The target is a bacterial DUF99 family protein, and the site chosen on it sets a mixed chemical problem. One part is a strand, running through E37, V39 and S41, whose backbone can pair with a strand from a partner. Around it lie many arginines, among them R43, R45, R54, R57 and R63, which call for negative charge or hydrogen bonding. Beyond them, helices offer a greasy patch (L174, I175, I179) beside a charged pair, E167 and R170. A binder has to serve all three surfaces at once.

Target sequence: MNRRITHVAGFDDAPFPRDHRGPVLVVGTVFAGSRLEGVLSTRVRRDGINATERLARSLTGSRHFPQLQAILLQGIAFAGFNVVDLAALHRETGLPVLVVARRPPDLAAIRRALLEHVPGGLRKWRLIEAAGPMEPIAGVQVQRQGLDPEDARMLVEALQIHGKLPEPLRTAHLIAGGIATGESRHRP

The binder is a 91-residue miniprotein. In the starting design, V56, V58 and V60 pair backbone to backbone with the target's S41, V39 and E37. An acidic loop precedes that strand, and helices 3 and 4 cover the rest of the site.

Starting binder: QSEEPRELLEMLLEKAKRKGKSPEFTELLRKLFNDPEFIKFLRSLMDGDDDDDDVVVVVVPSGEDAEEVLIFIFAAVKDFIKEEKKKKKKK

Predicted complex (target, then binder):
């Protein structure tokens, strides 16, 4: 039984304008413990259905894949309502998946938006349900696939280097935000 | 593959000098721009997204400044692309 997961990838999507349609940048970061070892990029469709496939392909096609032990996602949905199928991502990569959020989502509001306003929203809602409940672990909210709560807690705590958000997700967020902010009202 | 990444590196080195970045910071910049995988990654971003999958993978050299250097580079990429398009229009 190996209780130490050290090689992980974390993913976050870049900001996009409210009326943007089409591809949205997603940044992945590969960490070995506290050390950044690589950066991945892919694109997923705004409110589309391809996030699971694109995340899986970015990982399995990466030279980092043989060392990876877990996947971290900042939220279950990318680019608006492109909802990740955690079971499929786990199955296709063979890796445990943790969804991390700072706060519990308003699931009733999400369900309402998906069922009332999003084409294919019922299937997307079922993916969110299948991901299981949000569990408070180490000061963040977690959904888990393929990893028990004790191992998830140990992984999250080991990666909380600069705050509550695990470092691979914090770094992915910063990189994704840096790329996006180079376009707008004030420059970096 | 030679001219655009070199121009971006020179712009980044000038920015790093103006912002007082350490020699270790600028050395990591140079290491990344000597990595063919990183150049492929930059070209993917500079050419824009198309109908193909642009899964790009970069191995990051070790260093305490790696995250800061990557954020610094990626913050500049979009502005660099816009400036290159302006040069082409003026011709």

Every structure and every binding effect described here comes from computation, not from an experiment, so whether any of these designs really binds is unknown. Each mutant is compared with the incumbent, the best design so far, which at first is the starting design.

The first mutant is V57D/E67K. V57, on the binder's strand, lies against the target's L40 and S62. E67, on helix 4, forms a salt bridge with R170 and a hydrogen bond to T171, touches L36, and sits near the like charge of E167. By the model, the double mutant is more likely to bind, and it becomes the incumbent. D57 keeps its neighbours and adds a salt bridge with R63 and hydrogen bonds to S62 and to the backbone of R63. K67 swaps partners, pairing with E167 and now sitting near the like charge of R170. A carboxylate beside an arginine probably helps, but the two mutations are not separated.

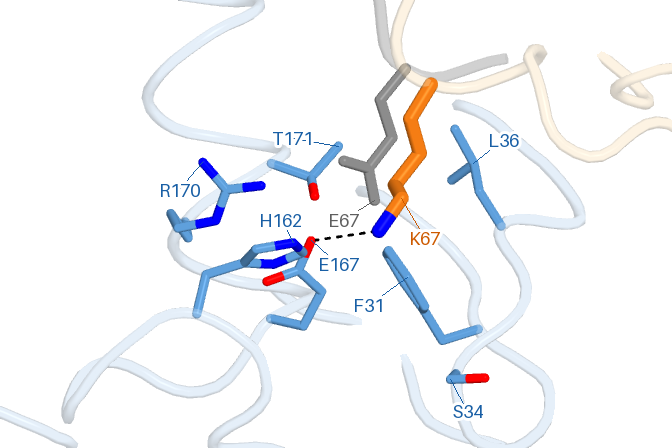
Close-up of E67K, with the old side chain in gray, the new one in orange and target residues including L36, E167, R170 and T171 in blue. In every panel, a dashed line is a polar contact in that particular model; a bond that most other predictions lack is treated as absent in the text.

The next mutant, V55D/K67E, puts another acid in the loop and returns position 67 to glutamate. V55 only rests against the target's S58, while K67 holds E167 and touches F31, L36 and T171. Predicted affinity is higher again, and both mutations are carried forward. D55 forms a salt bridge with R57 and a hydrogen bond to T42, and E67 regains R170 and T171. The new acid's pairing with an arginine is a plausible source of the gain, though the change at 67 came with it.

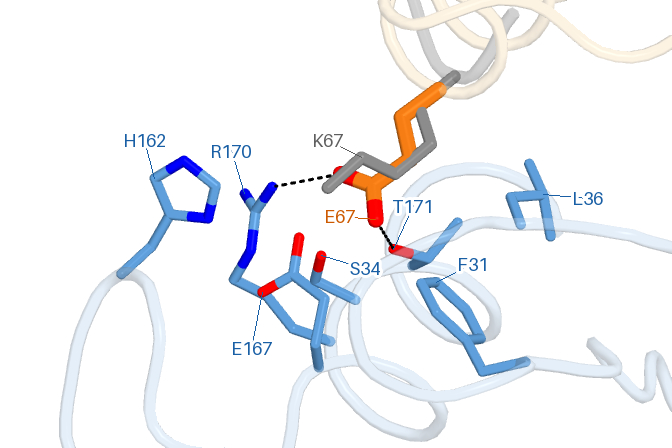
Close-up of K67E, with target residues including F31, L36, E167, R170 and T171.

L45W/P61D/E67N comes next. L45, on helix 3, packs against the target's I179; P61, in a loop, has no steady contact; E67 makes the polar contacts just described. This triple mutant is predicted to weaken binding severely, and the incumbent stays. The model no longer settles on a trustworthy placement of the binder, so there are no new contacts to interpret. Nor can the loss be assigned to any one of the three mutations.

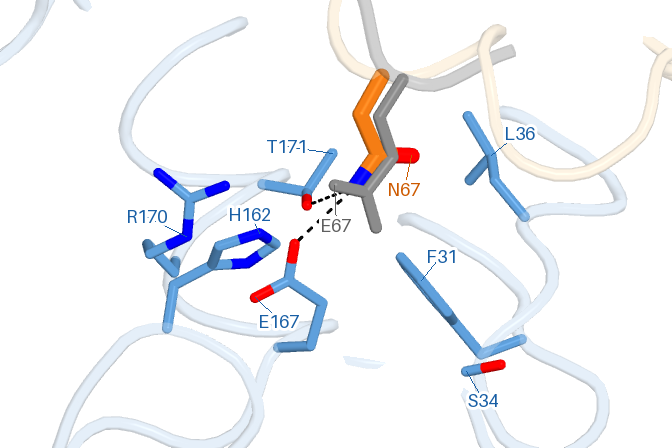
Close-up of E67N, with target residues including L36, E167, R170 and T171.

In S44H/L45A/D55P, two mutations fall on helix 3 and one in the acidic loop. S44 lies lightly against R43, L45 packs on I179, and D55 holds R57 and T42. The mutant is less likely to bind, by the model, and is set aside. H44 gains a hydrogen bond from its backbone to R43, and A45 still reaches I179, but P55 only grazes S41, R57 and S58. Nearby, D52 loses its salt bridge with R54. Proline has no charge to offer R57, which may contribute to the loss, though three mutations share it.

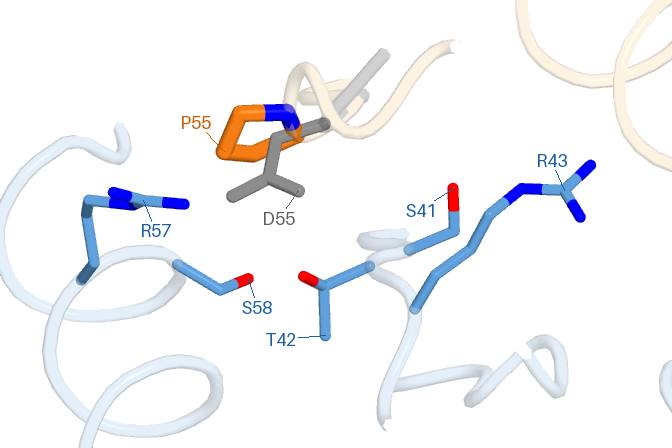
Close-up of D55P, with target residues S41, T42, R43, R57 and S58.

The mutant E67F/K85E trades charge for an aromatic ring at 67 and reverses the charge at 85, near the end of helix 4. E67 has its salt bridge with R170 and hydrogen bond to T171; K85 lies only loosely near G182 and E183. Predicted affinity is essentially unchanged, so the incumbent is kept. F67 covers L36, T171, L174 and I175, while E85 has no steady contact. Greasy contact may be making up for the lost polar contacts, since phenylalanine suits the leucine and isoleucine here.

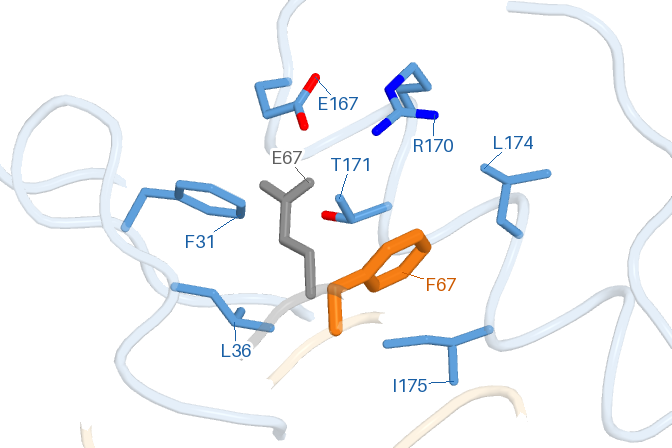
Close-up of E67F, with target residues including L36, R170, T171, L174 and I175.

D54L/V56T changes the end of the loop and the start of the strand. D54 has no steady contact with the target, and V56 pairs with S41 through its backbone alone. The pair of mutations is predicted to strengthen binding, and the design carrying both is the new incumbent. T56 keeps the backbone pairing and adds a hydrogen bond to S41, while L54 just brushes the same serine. Some contacts with I179, from F41 and L45, are lost. Threonine's hydroxyl, which valine lacks, is a likely contributor, but L54 may matter too.

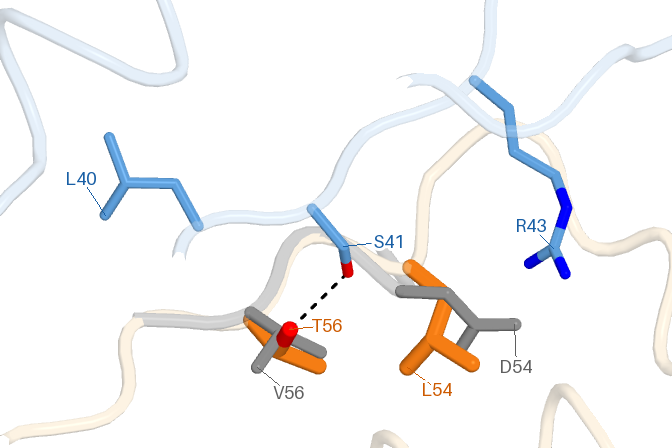
Close-up of V56T and D54L, with target residues L40, S41 and R43.

F41I/E67L alters both helices. F41, on helix 3, packs against the target's L25 and S41, and E67 keeps its bonds to R170 and T171. This mutant is predicted to diminish binding, and neither mutation is kept. I41 is left with a light touch on S41, and L67 with contact to T171 alone. The loss of an aromatic ring at 41 and of a charge at 67 could each contribute; the result does not say how much.

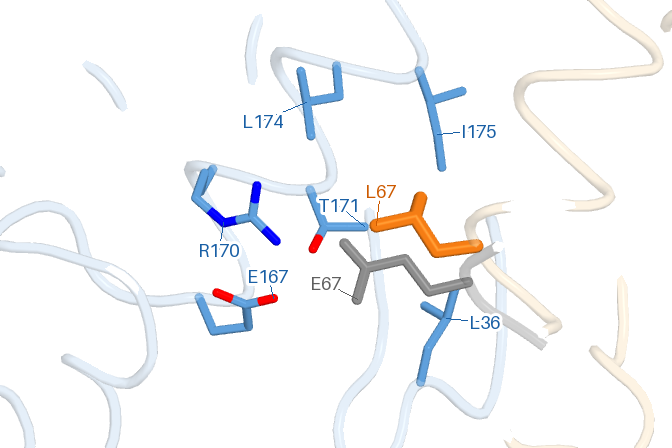
Close-up of E67L, with target residues including L36, E167, R170, T171 and L174.

The mutant V60L/K78H enlarges a side chain at the end of the binder's paired segment and replaces a lysine on helix 4. V60 pairs with the target's E37 through its backbone and packs on E37 and G38; K78 lies loosely by G177 and A180. Predicted affinity is much lower, and the incumbent stands. Yet L60 keeps all of V60's contacts and adds L36, while H78 sits lightly by G178 and I179. F41 does lose L25, but these contacts do not explain so large a drop.

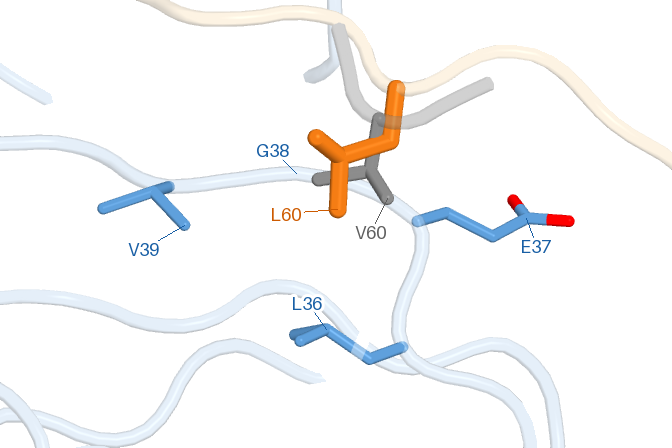
Close-up of V60L, with target residues L36, E37, G38 and V39.

S44D/D52Y/D53S moves acid from the loop to helix 3. S44 lies lightly against R43. D52 forms a salt bridge with R45, and its backbone hydrogen-bonds to R54 and R57; D53 forms a salt bridge with R57. The triple mutant is less likely to bind, by the model, and is dropped. D44 does gain a salt bridge with R43, but Y52 packs on P23 instead of pairing with an arginine, and S53 has no steady contact. Two lost acids among arginines are a reasonable explanation, and the one new acid does not make up for them.

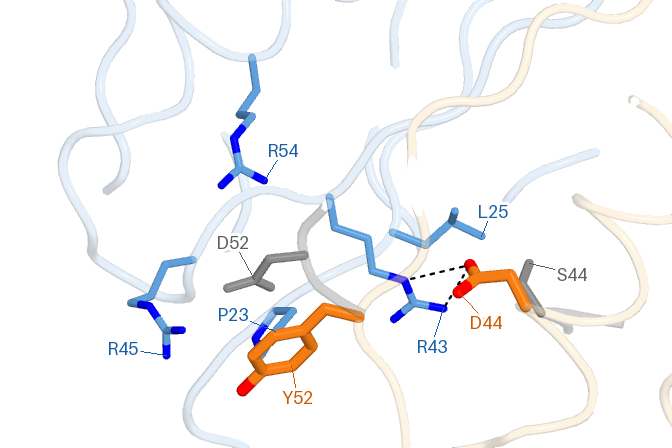
Close-up of D52Y and S44D, with target residues P23, L25, R43, R45 and R54.

With D53Y/L70F, two larger aromatic side chains go in. D53 holds R57, and L70, on helix 4, lies lightly near L36, V39 and I175. The change is predicted to weaken binding by a wide margin, so the incumbent remains. Y53 packs against R43 but cannot replace the salt bridge with R57, and F70 packs on V39. D52 also loses its backbone hydrogen bond to R57. The missing charge at 53 probably costs something, though L70F may share the blame.

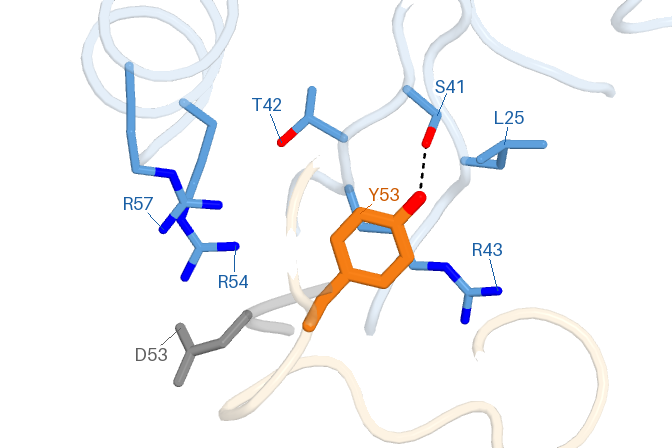
Close-up of D53Y, with target residues including S41, R43, R54 and R57.

V58I/V60F adds bulk at two positions that pair with the target's strand. V58 pairs with V39 and packs on it; V60 does the same with E37 and also packs on G38. The model gives this mutant a lower predicted affinity, and the two valines stay. Both backbone pairings survive, I58 gains a backbone hydrogen bond to H64, and F60 reaches L36 and V39 as well. The contacts look richer, so they do not account for the loss.

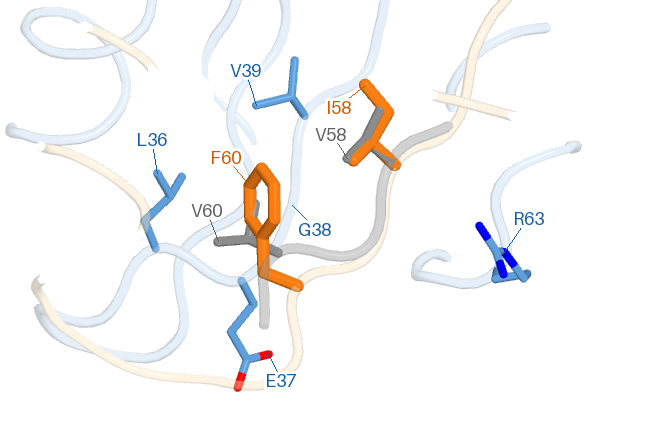
Close-up of V60F and V58I, with target residues including L36, E37, G38 and V39.

V60L/K78H/K82E repeats an earlier pair of mutations and adds a charge reversal on helix 4. V60 and K78 start from the contacts already described, and K82 has no steady contact with the target. This version too is predicted to bind far less well, and the incumbent is unchanged. L60 again adds L36. H78 now hydrogen-bonds to the backbone of I179 and A180 and packs on A180, T181 and G182, while E82 still touches nothing steadily. The added contacts again leave the drop unexplained, and K82E does not rescue the pair.

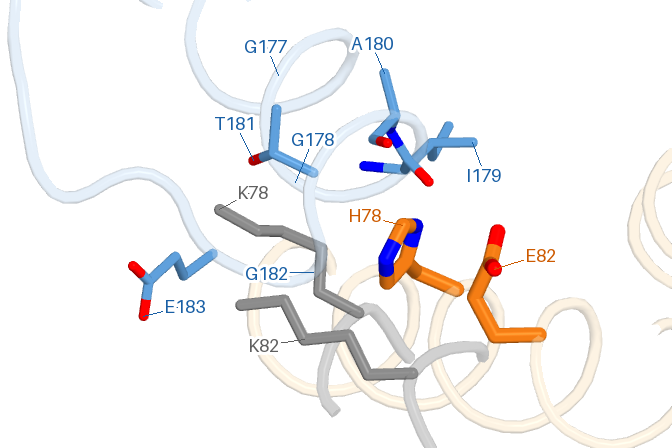
Close-up of K78H and K82E, with target residues including G178, I179, A180, T181 and G182.

The mutant D52H/T56V changes the loop and restores the original valine on the strand. D52 has its salt bridge with R45 and backbone hydrogen bonds to R54 and R57; T56 has both its backbone pairing and its added hydrogen bond to S41. Together the mutations are predicted to diminish binding, and D52 and T56 are retained. H52 just skims R43, and V56 keeps only the backbone pairing. Losing an acid and a hydroxyl, each with a polar partner, fits the result, but the two losses are not separated.

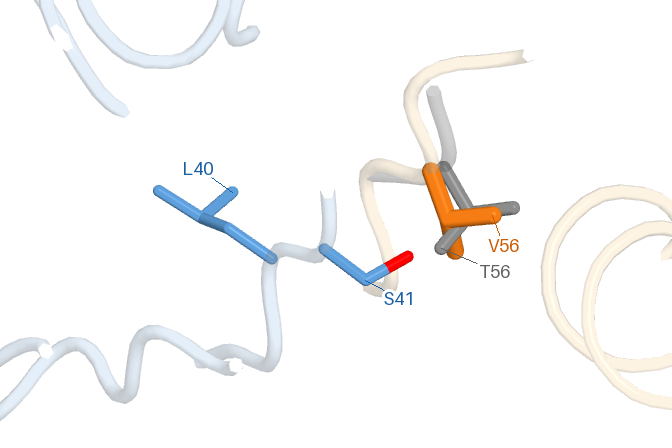
Close-up of T56V, with target residues L40 and S41.

S44A/D55P tries proline in the loop again, this time with alanine on helix 3. S44 lies lightly by R43, and D55 holds R57 and T42. Binding is predicted to suffer badly, and the incumbent is kept. A44 still lies lightly by R43, P55 packs on R57 and S58 without a salt bridge, and the whole binder shifts on the target. The binder's own E37 finds R63, but F41 loses L25 and D52 its backbone hydrogen bond to R57. The loss of the acid at 55 probably contributes, as it may have in the earlier proline mutant.

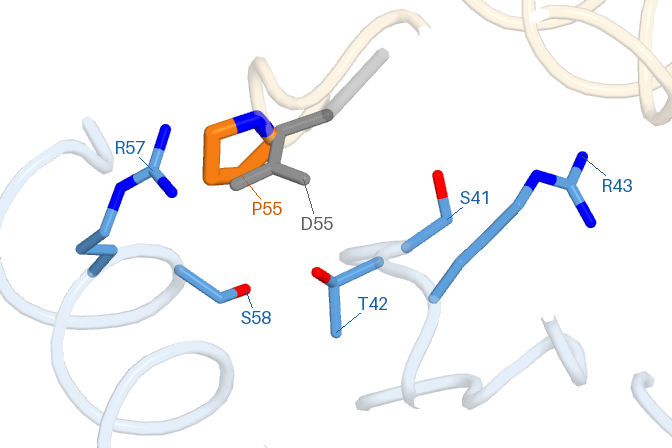
Close-up of D55P, with target residues S41, T42, R43, R57 and S58.

D52E/D55Q/V77L lengthens one acid, neutralizes another and enlarges a side chain on helix 4. D52 and D55 make the contacts already described, and V77 has no steady contact. The triple mutant is more likely to bind, by the model, and all three mutations enter the incumbent. E52 keeps R45, packs on P23 and adds a hydrogen bond to N50. Q55 gives up the salt bridge with R57 but still packs on T42, and L77 lightly touches I179. D53 now also pairs with R54. The longer acid's extra reach may help, though the gain belongs to the three mutations jointly.

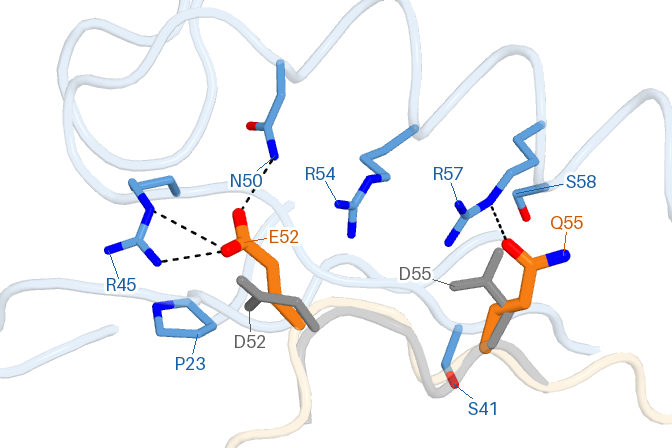
Close-up of D52E and D55Q, with target residues including P23, R45, N50, R54 and R57.

S62N/E67K returns to position 67. S62, in the loop before helix 4, only brushes R35, and E67 bonds to R170 and T171. Predicted affinity stays about where it was, so the incumbent is retained. N62 brushes R35 just as serine did, and K67 exchanges R170 for E167 while touching F31, L36 and T171. With one acid and one base side by side on the target, either charge at 67 finds a partner and a like-charged neighbour, which may be why little changes.

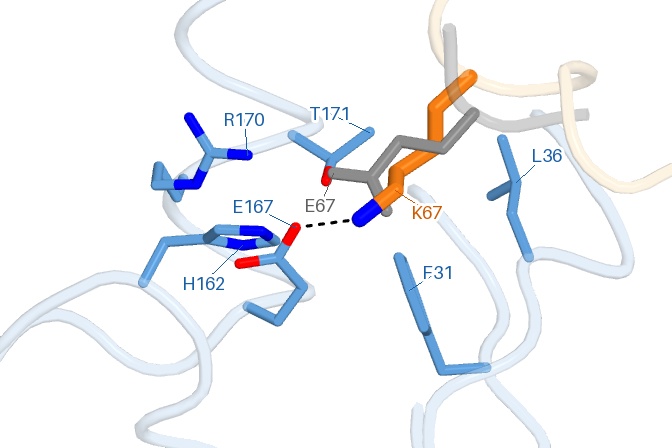
Close-up of E67K, with target residues including F31, L36, E167, R170 and T171.

The overall best is therefore the design that took in D52E/D55Q/V77L. It differs from the start by D52E, D54L, V55Q, V56T, V57D and V77L, and its predicted affinity is far higher than the starting design's.

Final binder: QSEEPRELLEMLLEKAKRKGKSPEFTELLRKLFNDPEFIKFLRSLMDGDDDEDLQTDVVVPSGEDAEEVLIFIFAALKDFIKEEKKKKKKK

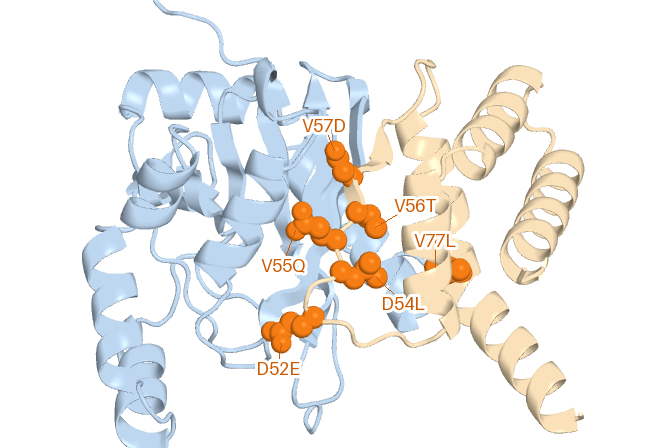
The whole final complex, with the target in pale blue, the binder in pale orange and the side chains that differ from the start shown as orange spheres.

What the predictions favor is a binder that meets each surface in kind. Along the target's strand, 56, 58 and 60 supply backbone pairing. Threonine at 56 adds a hydrogen bond to S41, and aspartate at 57 reaches R63 and S62. Valine is the safer choice at 60: leucine and phenylalanine appear only in losing mutants, though always with other mutations and without a clear reason in the contacts.

Among the arginines, 52 and 53 favor acids. Glutamate or aspartate at 52 pairs with R45, while tyrosine and histidine there accompany losses; at 53, so do serine and tyrosine. Position 55 accepts aspartate or glutamine, both of which touch T42, but proline there goes with a loss each time.

On the helices, F41, L45, L70, I71 and F74 give the greasy contact that L25, L36, L174, I175 and I179 call for, and the mutants that change 41, 45 or 70 all lose, never in isolation. Position 67 is more forgiving: glutamate and lysine look nearly interchangeable, and phenylalanine is tolerated, while the losses with leucine and asparagine came alongside other mutations. Histidine at 78 is best avoided, with the caution that it was only ever paired with leucine at 60. The broader lesson is that added contacts alone do not guarantee a better prediction; keeping the acids that face arginines and the strand pairing intact looks like the sounder starting point.